# Substitutions in a minibinder against YhbS

The binder covered a largely acidic surface of YhbS, a predicted bacterial N-acetyltransferase. This surface ran from a short helix, along a loop with exposed backbone groups, to several strands and a loop rich in lysine and proline. The binder had 86 residues, arranged as three helices and a short tail.

Target sequence: MREMRIRPARAADAGAITELVHASSAYQGGYASILDGYEVTGAQVEATVTFLAEDDAGDVVGCYSLVPGDAELDLLFVADAAQGTGLGARLVRHMLERARELGLTSVRVVSHPPAEGFYRRTGAVRVGTVPAKPPKVPYERPELRWNLVADRTGDVFV

Starting binder sequence: MSRLERRIEEIRRYAERARRYLRRYSGGVTDRERRELERLLRESERRYRAVRRGRDEEERFRLFEDYFRVSFYLWRAVREIFGTPP

Here is the predicted structure of the unmutated complex.
């Protein structure tokens, strides 16, 4: 099994992250229009807390982008070939640790609807629903939140 | 093209994408959202022109910081109004 290493993204990685996003099968069919014209730019990488996962060959197989000012997970993708390896959950754990270091007390995500179960399994709790915005996003999306404030026992609540 | 010039043009392209979204997906945009987006696009244009008129690299870098800041707010507005995938 190839080892996957998580490292900070650099501006030069923006193209590879954009390719990762558009190669994903997660947004096929009725979800595809949310990705219309979507591009990760070097400026976006520089303005956010963005990390990527590389395999042993140096290929980008996952990424996330946390926007600290909004306390929001803006981007989380895992290459189709890396599905089922636990990389997504590992990226979430890595992201939450960065969020704690930055002093955030929670992190919000507006979930791709099929991904809600994944976020729940990583400890996020559904807090609402983001309405459809047709024509680009003609479906509702779950809104979830990780609570980072541990109780007195040190547990991070779901 | 210098590193600064590449960054300036990258931000310019993002503003053009935001205008394209407004043309193509306007049906989902409220009057308030449209006014905010149009305001940010005007501010982005002003900052772009200011950077282009900078006389030396130090001045252009300082002006670029303002352009970058406005462009970050534009990026946030586009995310909220048109949606992005997490």
């Amino acid at each position: 099994m190839r080892e996957m290493r998580i490292r900070p993204a650099r501006a030069a990685d923006a193209g590879a992250i954009t390719e990762l996003v558009h190669a994903s099968s997660a947004y096929q069919g009725g979800y595809a229009s949310i990705l219309d014209g979507y591009e990760v730019t070097g400026a976006q990488v520089e303005a956010t807390v963005t990390f990527l996962a590389e395999d042993d060959a140096g290929d980008v197989v996952g990424c996330y982008s946390l926007v600290p000012g909004d306390a929001e997970l803006d981007l989380l993708f895992v290459a189709d070939a890396a599905q089922g390896t636990g990389l997504g959950a590992r990226l979430v754990r890595h992201m939450l640790e960065r969020a704690r270091e930055l002093g955030l007390t929670s992190v919000r995500v507006v979930s791709h609807p099929p991904a809600e179960g994944f976020y729940r399994r990583t400890g996020a709790v559904r807090v609402g629903t983001v309405p459809a915005k047709p024509p680009k996003v003609p479906y509702e999306r779950p809104e979830l939140r990780w609570n980072l404030v541990a109780d007195r026992t040190g547990d991070v609540f779901v | 093209m210098s590193r600064l010039e590449r960054r300036i043009e990258e931000i310019r392209r993002y503003a053009e994408r935001a205008r394209r979204y407004l043309r193509r997906y306007s049906g989902g945009v409220t009057d308030r959202e449209r006014r905010e987006l149009e305001r940010l696009l005007r501010e982005s244009e002003r900052r772009y022109r200011a950077v282009r008129r900078g006389r030396d690299e130090e001045e252009r870098f300082r002006l670029f910081e303002d352009y970058f800041r406005v462009s970050f707010y534009l990026w946030r507005a586009v995310r909220e109004i048109f949606g992005t995938p997490p």

All structures and outcomes described here were computed, and no binding was measured. Each mutant was made from the baseline, the best design up to that point, and compared with it. Residues belong to the binder unless identified as the target's.

1. The first mutant combined E10K and R17Y in helix 1. Glu10 had hydrogen-bonded to the backbone of target Gly42 and Ala43, and Arg17 to that of target Gly37 and Glu39. Predicted engagement with the target faded sharply, and the starting design remained the baseline. The mutant could not be placed reliably on the target. Loss of the backbone bonds was a plausible cause, though neither substitution could be singled out.

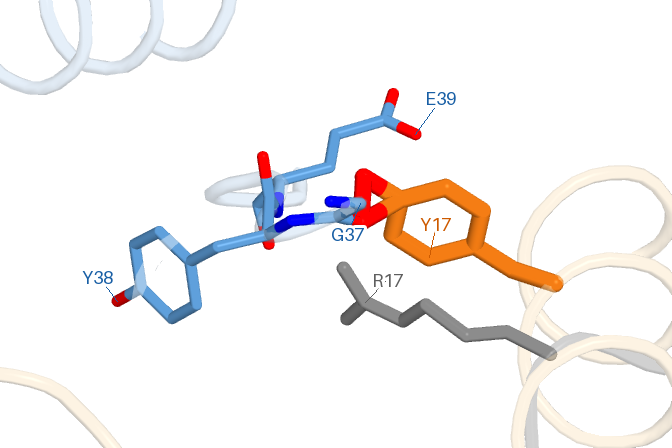
R17Y, with the old side chain in gray, the new one in orange, and target Gly37, Tyr38 and Glu39 in blue. Only one of the repeated predictions is pictured each time, with dashes for its possible hydrogen bonds; the text follows the consensus of the predictions, so the two can differ.

2. R7S and R79M replaced two arginines. Arg7 in helix 1 had formed a salt bridge with target Glu46, while Arg79 in helix 3 had bridged target Asp70, Glu72 and Asp74. The prediction was a far worse binder, and the pair was dropped. No dependable binding arrangement emerged. Neutral side chains presumably left these acids without a compensating charge.

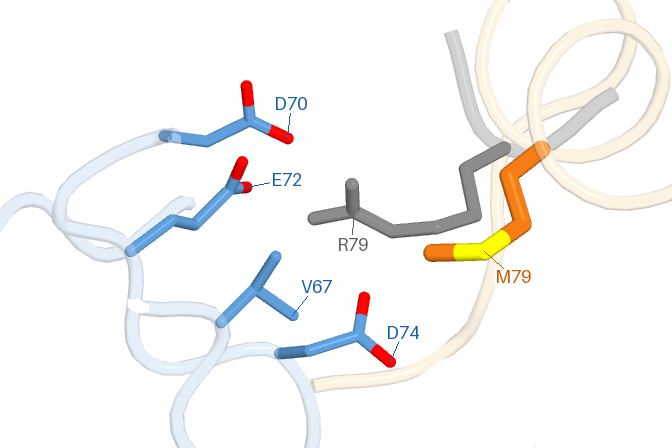
R79M beside target Val67, Asp70, Glu72 and Asp74.

3. E10R reversed the charge facing the backbone of target Gly42 and Ala43, and P85D replaced a tail proline that had rested against target Tyr27, Leu35, Tyr38 and Phe77. Computed binding was far down against the baseline, and neither was kept. The binder's position became uncertain. Burying a carboxylate among nonpolar groups is costly, which may have compounded the change at position 10.

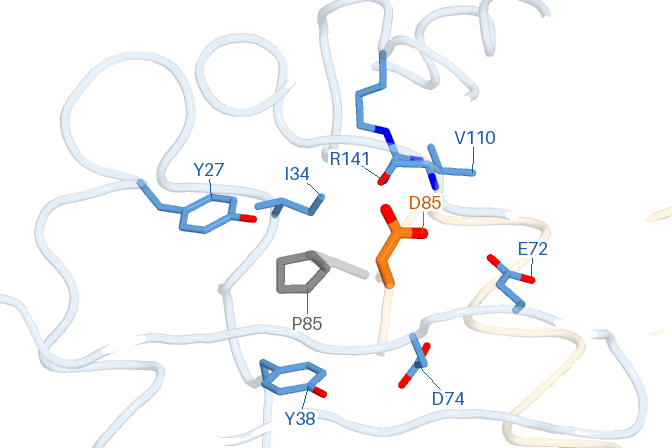
P85D laid onto the earlier design's pose, near target Tyr27, Ile34, Tyr38 and Asp74.

4. W75F shrank an aromatic residue in helix 3 that had lain against target Gln44, Thr48, Val67 and Asp74. The substitution was expected to leave the binder holding less tightly, so tryptophan stayed. Phe75 made no consistent contact, and nearby Phe72 lost target Ala47. The smaller ring probably could not span the patch covered by the indole.

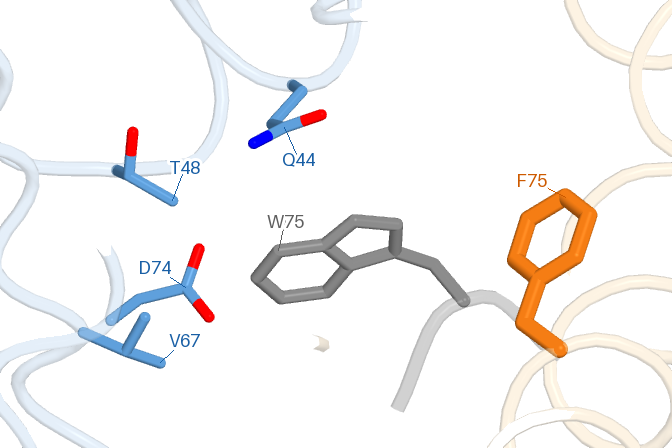
W75F with target Gln44, Thr48, Val67 and Asp74.

5. E33R reversed the charge of a helix 2 residue that had paired with target Lys133. In a word, the prediction was worse, and glutamate was retained. Arg33 found no lasting partner, and Thr84 lost its hydrogen bond to target Asp74. A new backbone bond from Glu80 to target Lys133 apparently did not make up for the salt bridge.

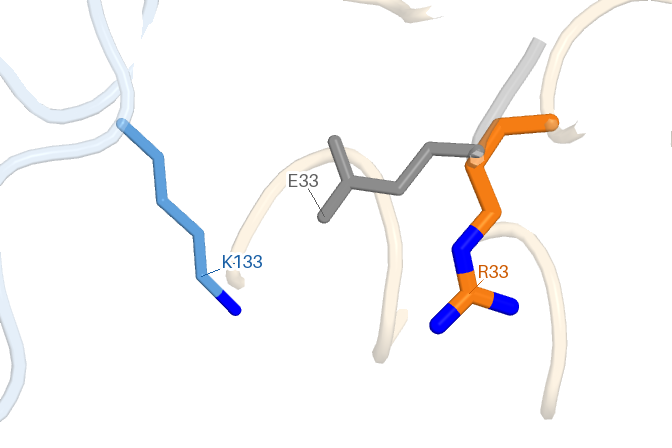
E33R next to target Lys133.

6. R20Y replaced a helix 1 arginine that had made no consistent contact with the target. It rendered the binder more potent in modelled binding, and the mutant became the baseline. Tyr20 lay against target Asp36 and hydrogen-bonded to it, while Arg13 gained a salt bridge with target Glu39. The ring and its hydroxyl probably extended the interface by putting an idle position to use.

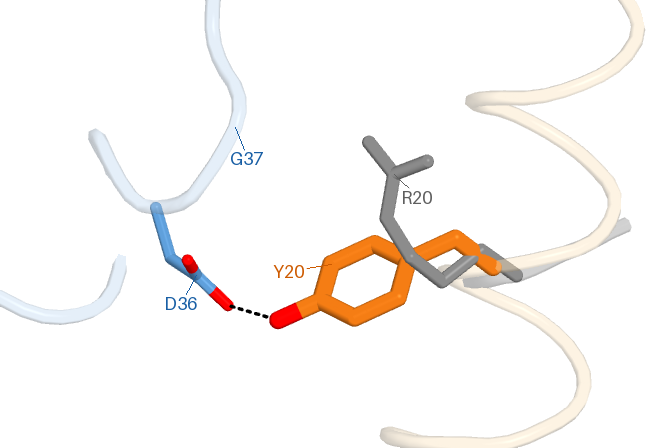
R20Y beside target Asp36 and Gly37.

7. R3T in helix 1 was paired with F72L in helix 3. In the new baseline, Arg3 had formed a salt bridge with target Glu46, and Phe72 had touched target Ala47. Predicted engagement remained about steady, and the baseline was left unchanged. Thr3 lost the bridge, but Leu72 still reached the alanine. This suggested that the Arg3 bridge was dispensable and that an aliphatic side chain could serve at position 72.

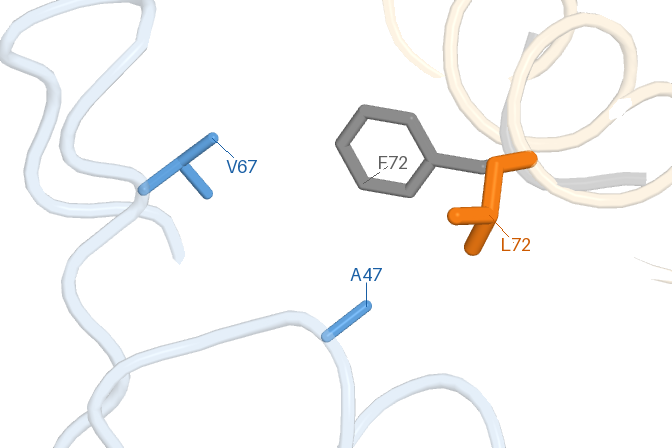
F72L with target Ala47 and Val67.

8. E10M and F68P altered two residues facing the target's short helix. Glu10 had bonded to the backbone of target Gly42 and Ala43, and Phe68 in helix 3 had covered target Ala43 and Ala47. The computed result was a far worse binder, which was discarded. Met10 touched target Gly42 without hydrogen bonding, and Pro68 made no regular contact. The lost bonds, the lost ring and proline's tendency to distort helices could each have contributed.

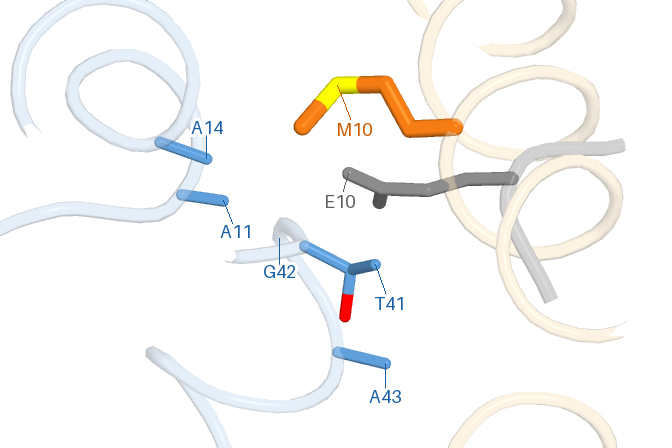
E10M near target Thr41, Gly42 and Ala43.

9. Y21W in helix 1 accompanied T84G in the tail. Tyr21 had hydrogen-bonded to the backbone of target Asp36, Gly37 and Tyr38, and Thr84 had contacted target Tyr38 and Arg141. Predicted binding was down against the baseline, so both were set aside. Trp21 still lay against target Gly37 and Lys136 but lacked those bonds, while Gly84 only grazed target Ile34 and Arg141. The indole may have fitted poorly, or glycine may have loosened the tail.

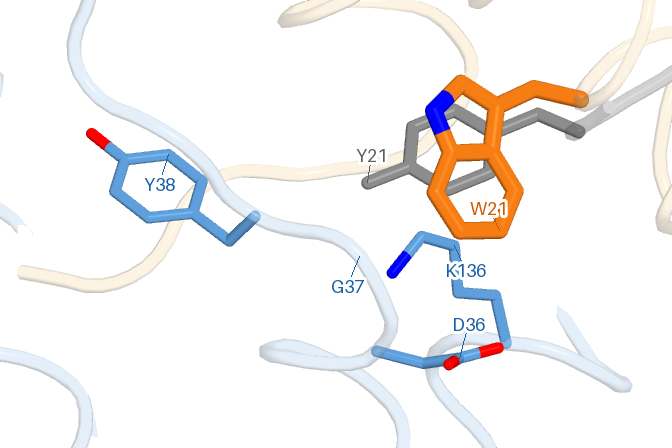
Y21W among target Asp36, Gly37, Tyr38 and Lys136.

10. F72V and R79Y both lay in helix 3, where Phe72 had touched target Ala47 and Arg79 had bridged target Asp70, Glu72 and Asp74. The pair probably left the binder less tightly bound, according to the prediction, and was not kept. Val72 preserved the alanine contact, but Tyr79 engaged only target Glu72. A neutral hydroxyl seemed a poor replacement for a charge shared among three acids, though the valine might also have mattered.

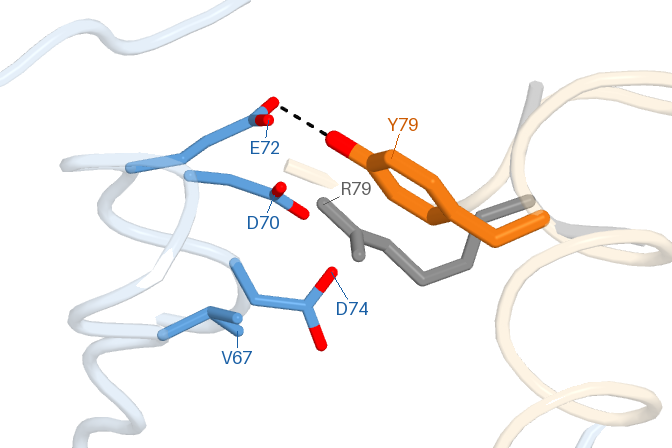
R79Y facing target Val67, Asp70, Glu72 and Asp74.

11. R7Y and G28D lay near opposite ends of helix 1. Arg7 had paired with target Glu46, and the Gly28 backbone had bonded to target Lys133 and Pro134. The one-word summary of modelled binding was worse, and the baseline stood. Tyr7 rested against target Ala11, while Asp28 kept the bond to the proline but lost the one to the lysine. Arg3 also let go of target Glu46, so the loss of both bridges to that acid may have contributed.

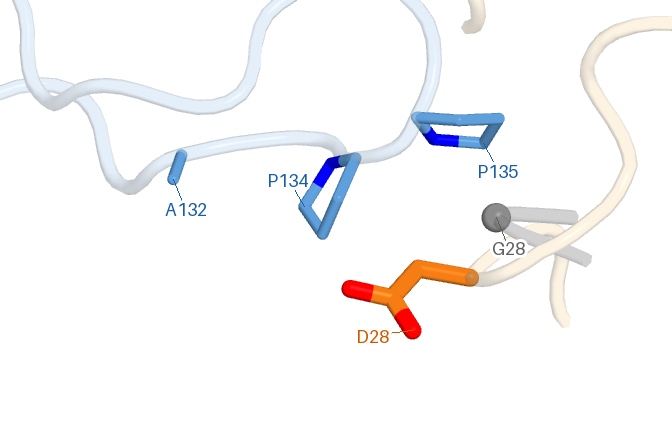
G28D beside target Ala132, Pro134 and Pro135.

12. R17Y was next combined with R76H in helix 3. Arg17 had bonded to the backbone of target Gly37 and Glu39, and Arg76 had formed a salt bridge with target Asp70. The substitutions rendered the binder less potent in predicted binding and were dropped. Tyr17 hydrogen-bonded to target Glu39 but no longer held the backbone, and His76 made a hydrogen bond in place of the bridge. Either exchange could have weakened the interface.

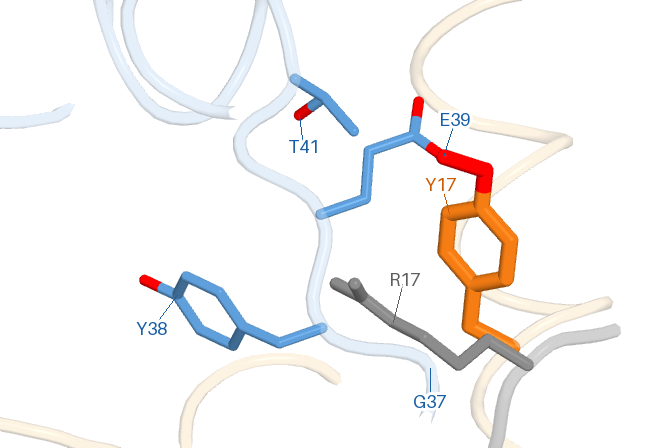
R17Y with target Gly37, Tyr38, Glu39 and Thr41.

13. E33K was tested with P85D. Glu33 had paired with target Lys133, and Pro85 had nestled among target Tyr27, Ile34, Leu35, Tyr38 and Phe77. The mutant's computed engagement fell away steeply, and it was abandoned. No trustworthy complex was obtained. The likely liabilities echoed those of mutants 5 and 3: a positive charge facing lysine and an acid in a hydrophobic pocket.

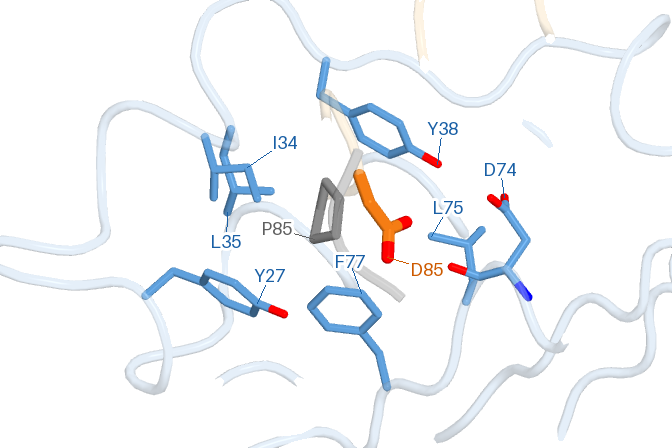
P85D superimposed on the earlier design's pose, near target Tyr27, Ile34, Leu35, Tyr38 and Phe77.

14. R17A and E33P replaced the arginine that had held the backbone of target Gly37 and Glu39 and the glutamate that had paired with target Lys133. A far worse binder was predicted, and neither was carried forward. Both new residues lacked consistent contacts, and Arg13 lost its bridge to target Glu39. Releasing two separate attachment points probably explained the decline, and proline may also have disturbed helix 2.

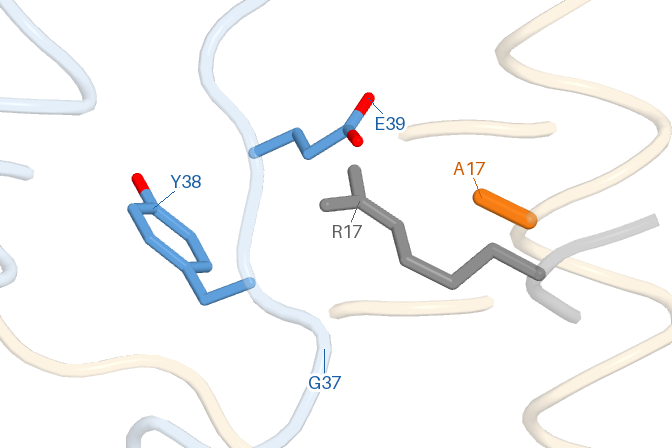
R17A opposite target Gly37, Tyr38 and Glu39.

15. Y21Q was combined with P86A at the C terminus. Tyr21 had bonded to the target backbone from Asp36 to Tyr38, and Pro86 had lain against target Val109 and Val110. Predicted binding was up against the baseline, and both substitutions were adopted. Gln21 hydrogen-bonded to target Lys136 and the backbone of target Gly37, while the Ala86 backbone bonded to target Tyr27 and Tyr119. Either the slimmer polar side chain or the less constrained terminus could have supplied the gain.

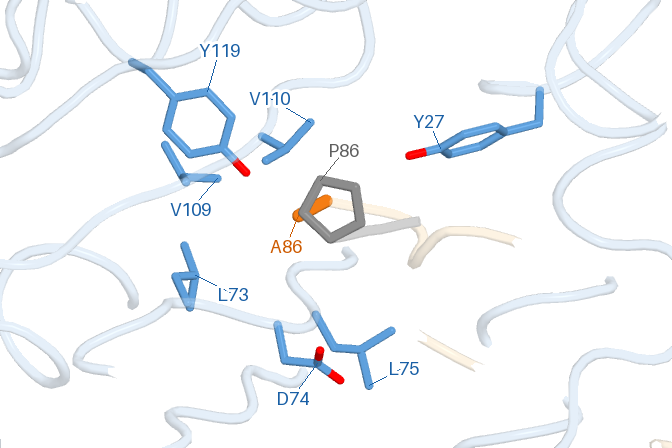
P86A near target Tyr27, Val109, Val110 and Tyr119.

16. Y25K in helix 1 was paired with T84N. Tyr25 had touched target Ser33, Pro135 and Lys136 and hydrogen-bonded to target Asp36, while Thr84 in this baseline had bonded to the backbone of target Asp74. The mutant was expected to bind much less tightly and was rejected. Asn84 kept its bond and added others, but Lys25 retained only target Pro135 and Lys136. Tyr20 also lost target Asp36, suggesting that the damage centered on that acid.

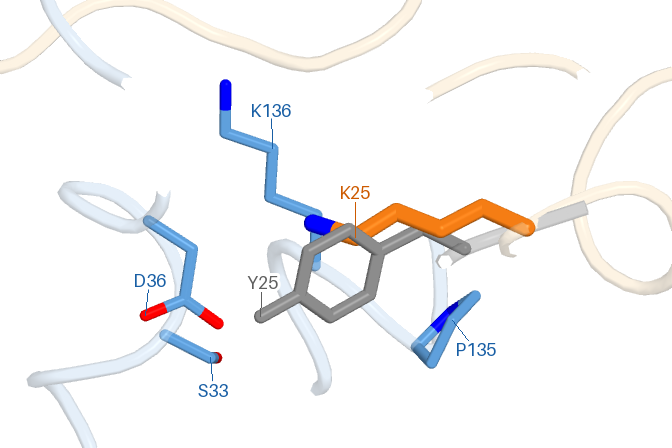
Y25K with target Ser33, Asp36, Pro135 and Lys136.

17. I11V and R17Q both lay in helix 1. Ile11 had made no regular contact, and Arg17 in this baseline had formed a salt bridge with target Glu39. Put in a word, predicted binding was better, and this mutant became the baseline. Val11 just brushed target Ala43, and Gln17 bonded to the backbone of target Glu39. Nearby, Tyr14 gained a bond to the backbone of target Ala43. The helix may have seated more favorably, although neither substitution could be credited alone.

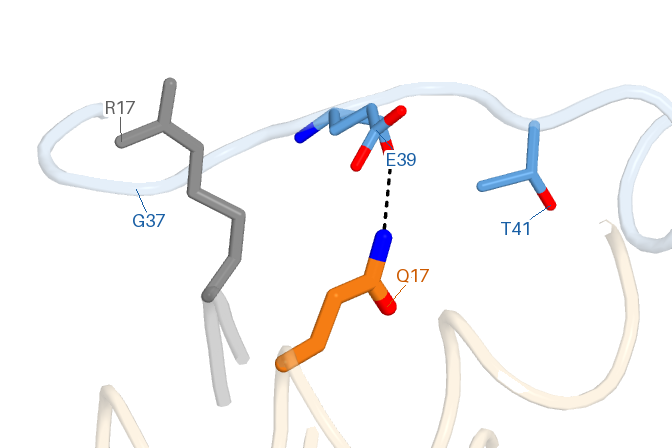
R17Q beside target Gly37, Glu39 and Thr41.

18. R7M was combined with Q21W. Arg7 had paired with target Glu46, and Gln21 had hydrogen-bonded to target Lys136 and the backbone of target Asp36. The pair rendered the binder less potent in computed binding and was not retained. Met7 had no stable partner. Trp21 kept the backbone bond and touched more of the loop, but lost the hydrogen bond to the lysine. The added packing apparently did not repay the lost polar interactions.

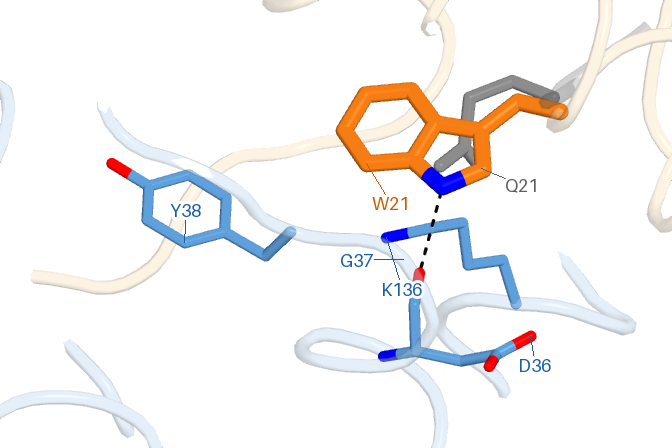
Q21W among target Asp36, Gly37, Tyr38 and Lys136.

The best design overall was mutant 17, which carried I11V, R17Q, R20Y, Y21Q and P86A. It was predicted to bind far better than the starting design, and its interface was modelled with confidence.

Final binder sequence: MSRLERRIEEVRRYAEQARYQLRRYSGGVTDRERRELERLLRESERRYRAVRRGRDEEERFRLFEDYFRVSFYLWRAVREIFGTPA

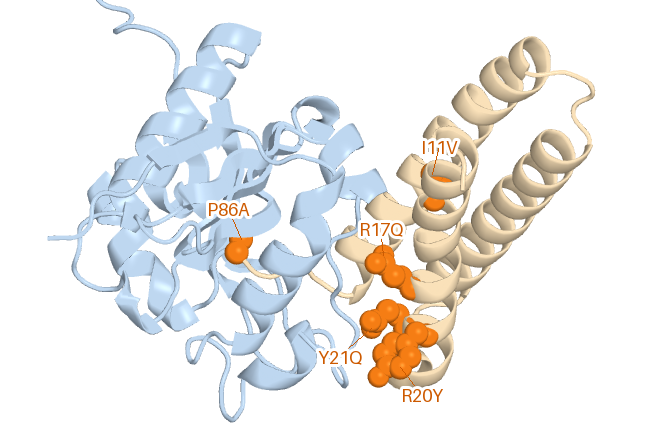
The whole final complex, with the target in pale blue, the binder in pale orange, and side chains that differ from the start as orange spheres.

Along helix 1, the predictions favored side chains that could hydrogen-bond to the target loop around Asp36 and Glu39: tyrosines at positions 20 and 25 and glutamines at 17 and 21. Glu10 belonged near the start of the target's short helix, since every mutant that replaced it fared far worse. Complementary charges were favored around this core, with Arg7 facing target Glu46, Glu33 facing target Lys133, and Arg76 and Arg79 facing the target's cluster of Asp70, Glu72 and Asp74.

For packing, the predictions favored Phe68, phenylalanine or leucine at 72, and the full indole of Trp75. In the tail they favored Pro85 in its hydrophobic pocket, followed by an alanine whose backbone could reach two target tyrosines. They disfavored mutants with reversed charges at 10 or 33, a neutral residue at 79, aspartate at 85, tryptophan at 21, lysine at 25, or proline within a helix. Only the preferences for Tyr20, Glu33 and Trp75 rested on single substitutions; the others were inferred from pairs and were less certain.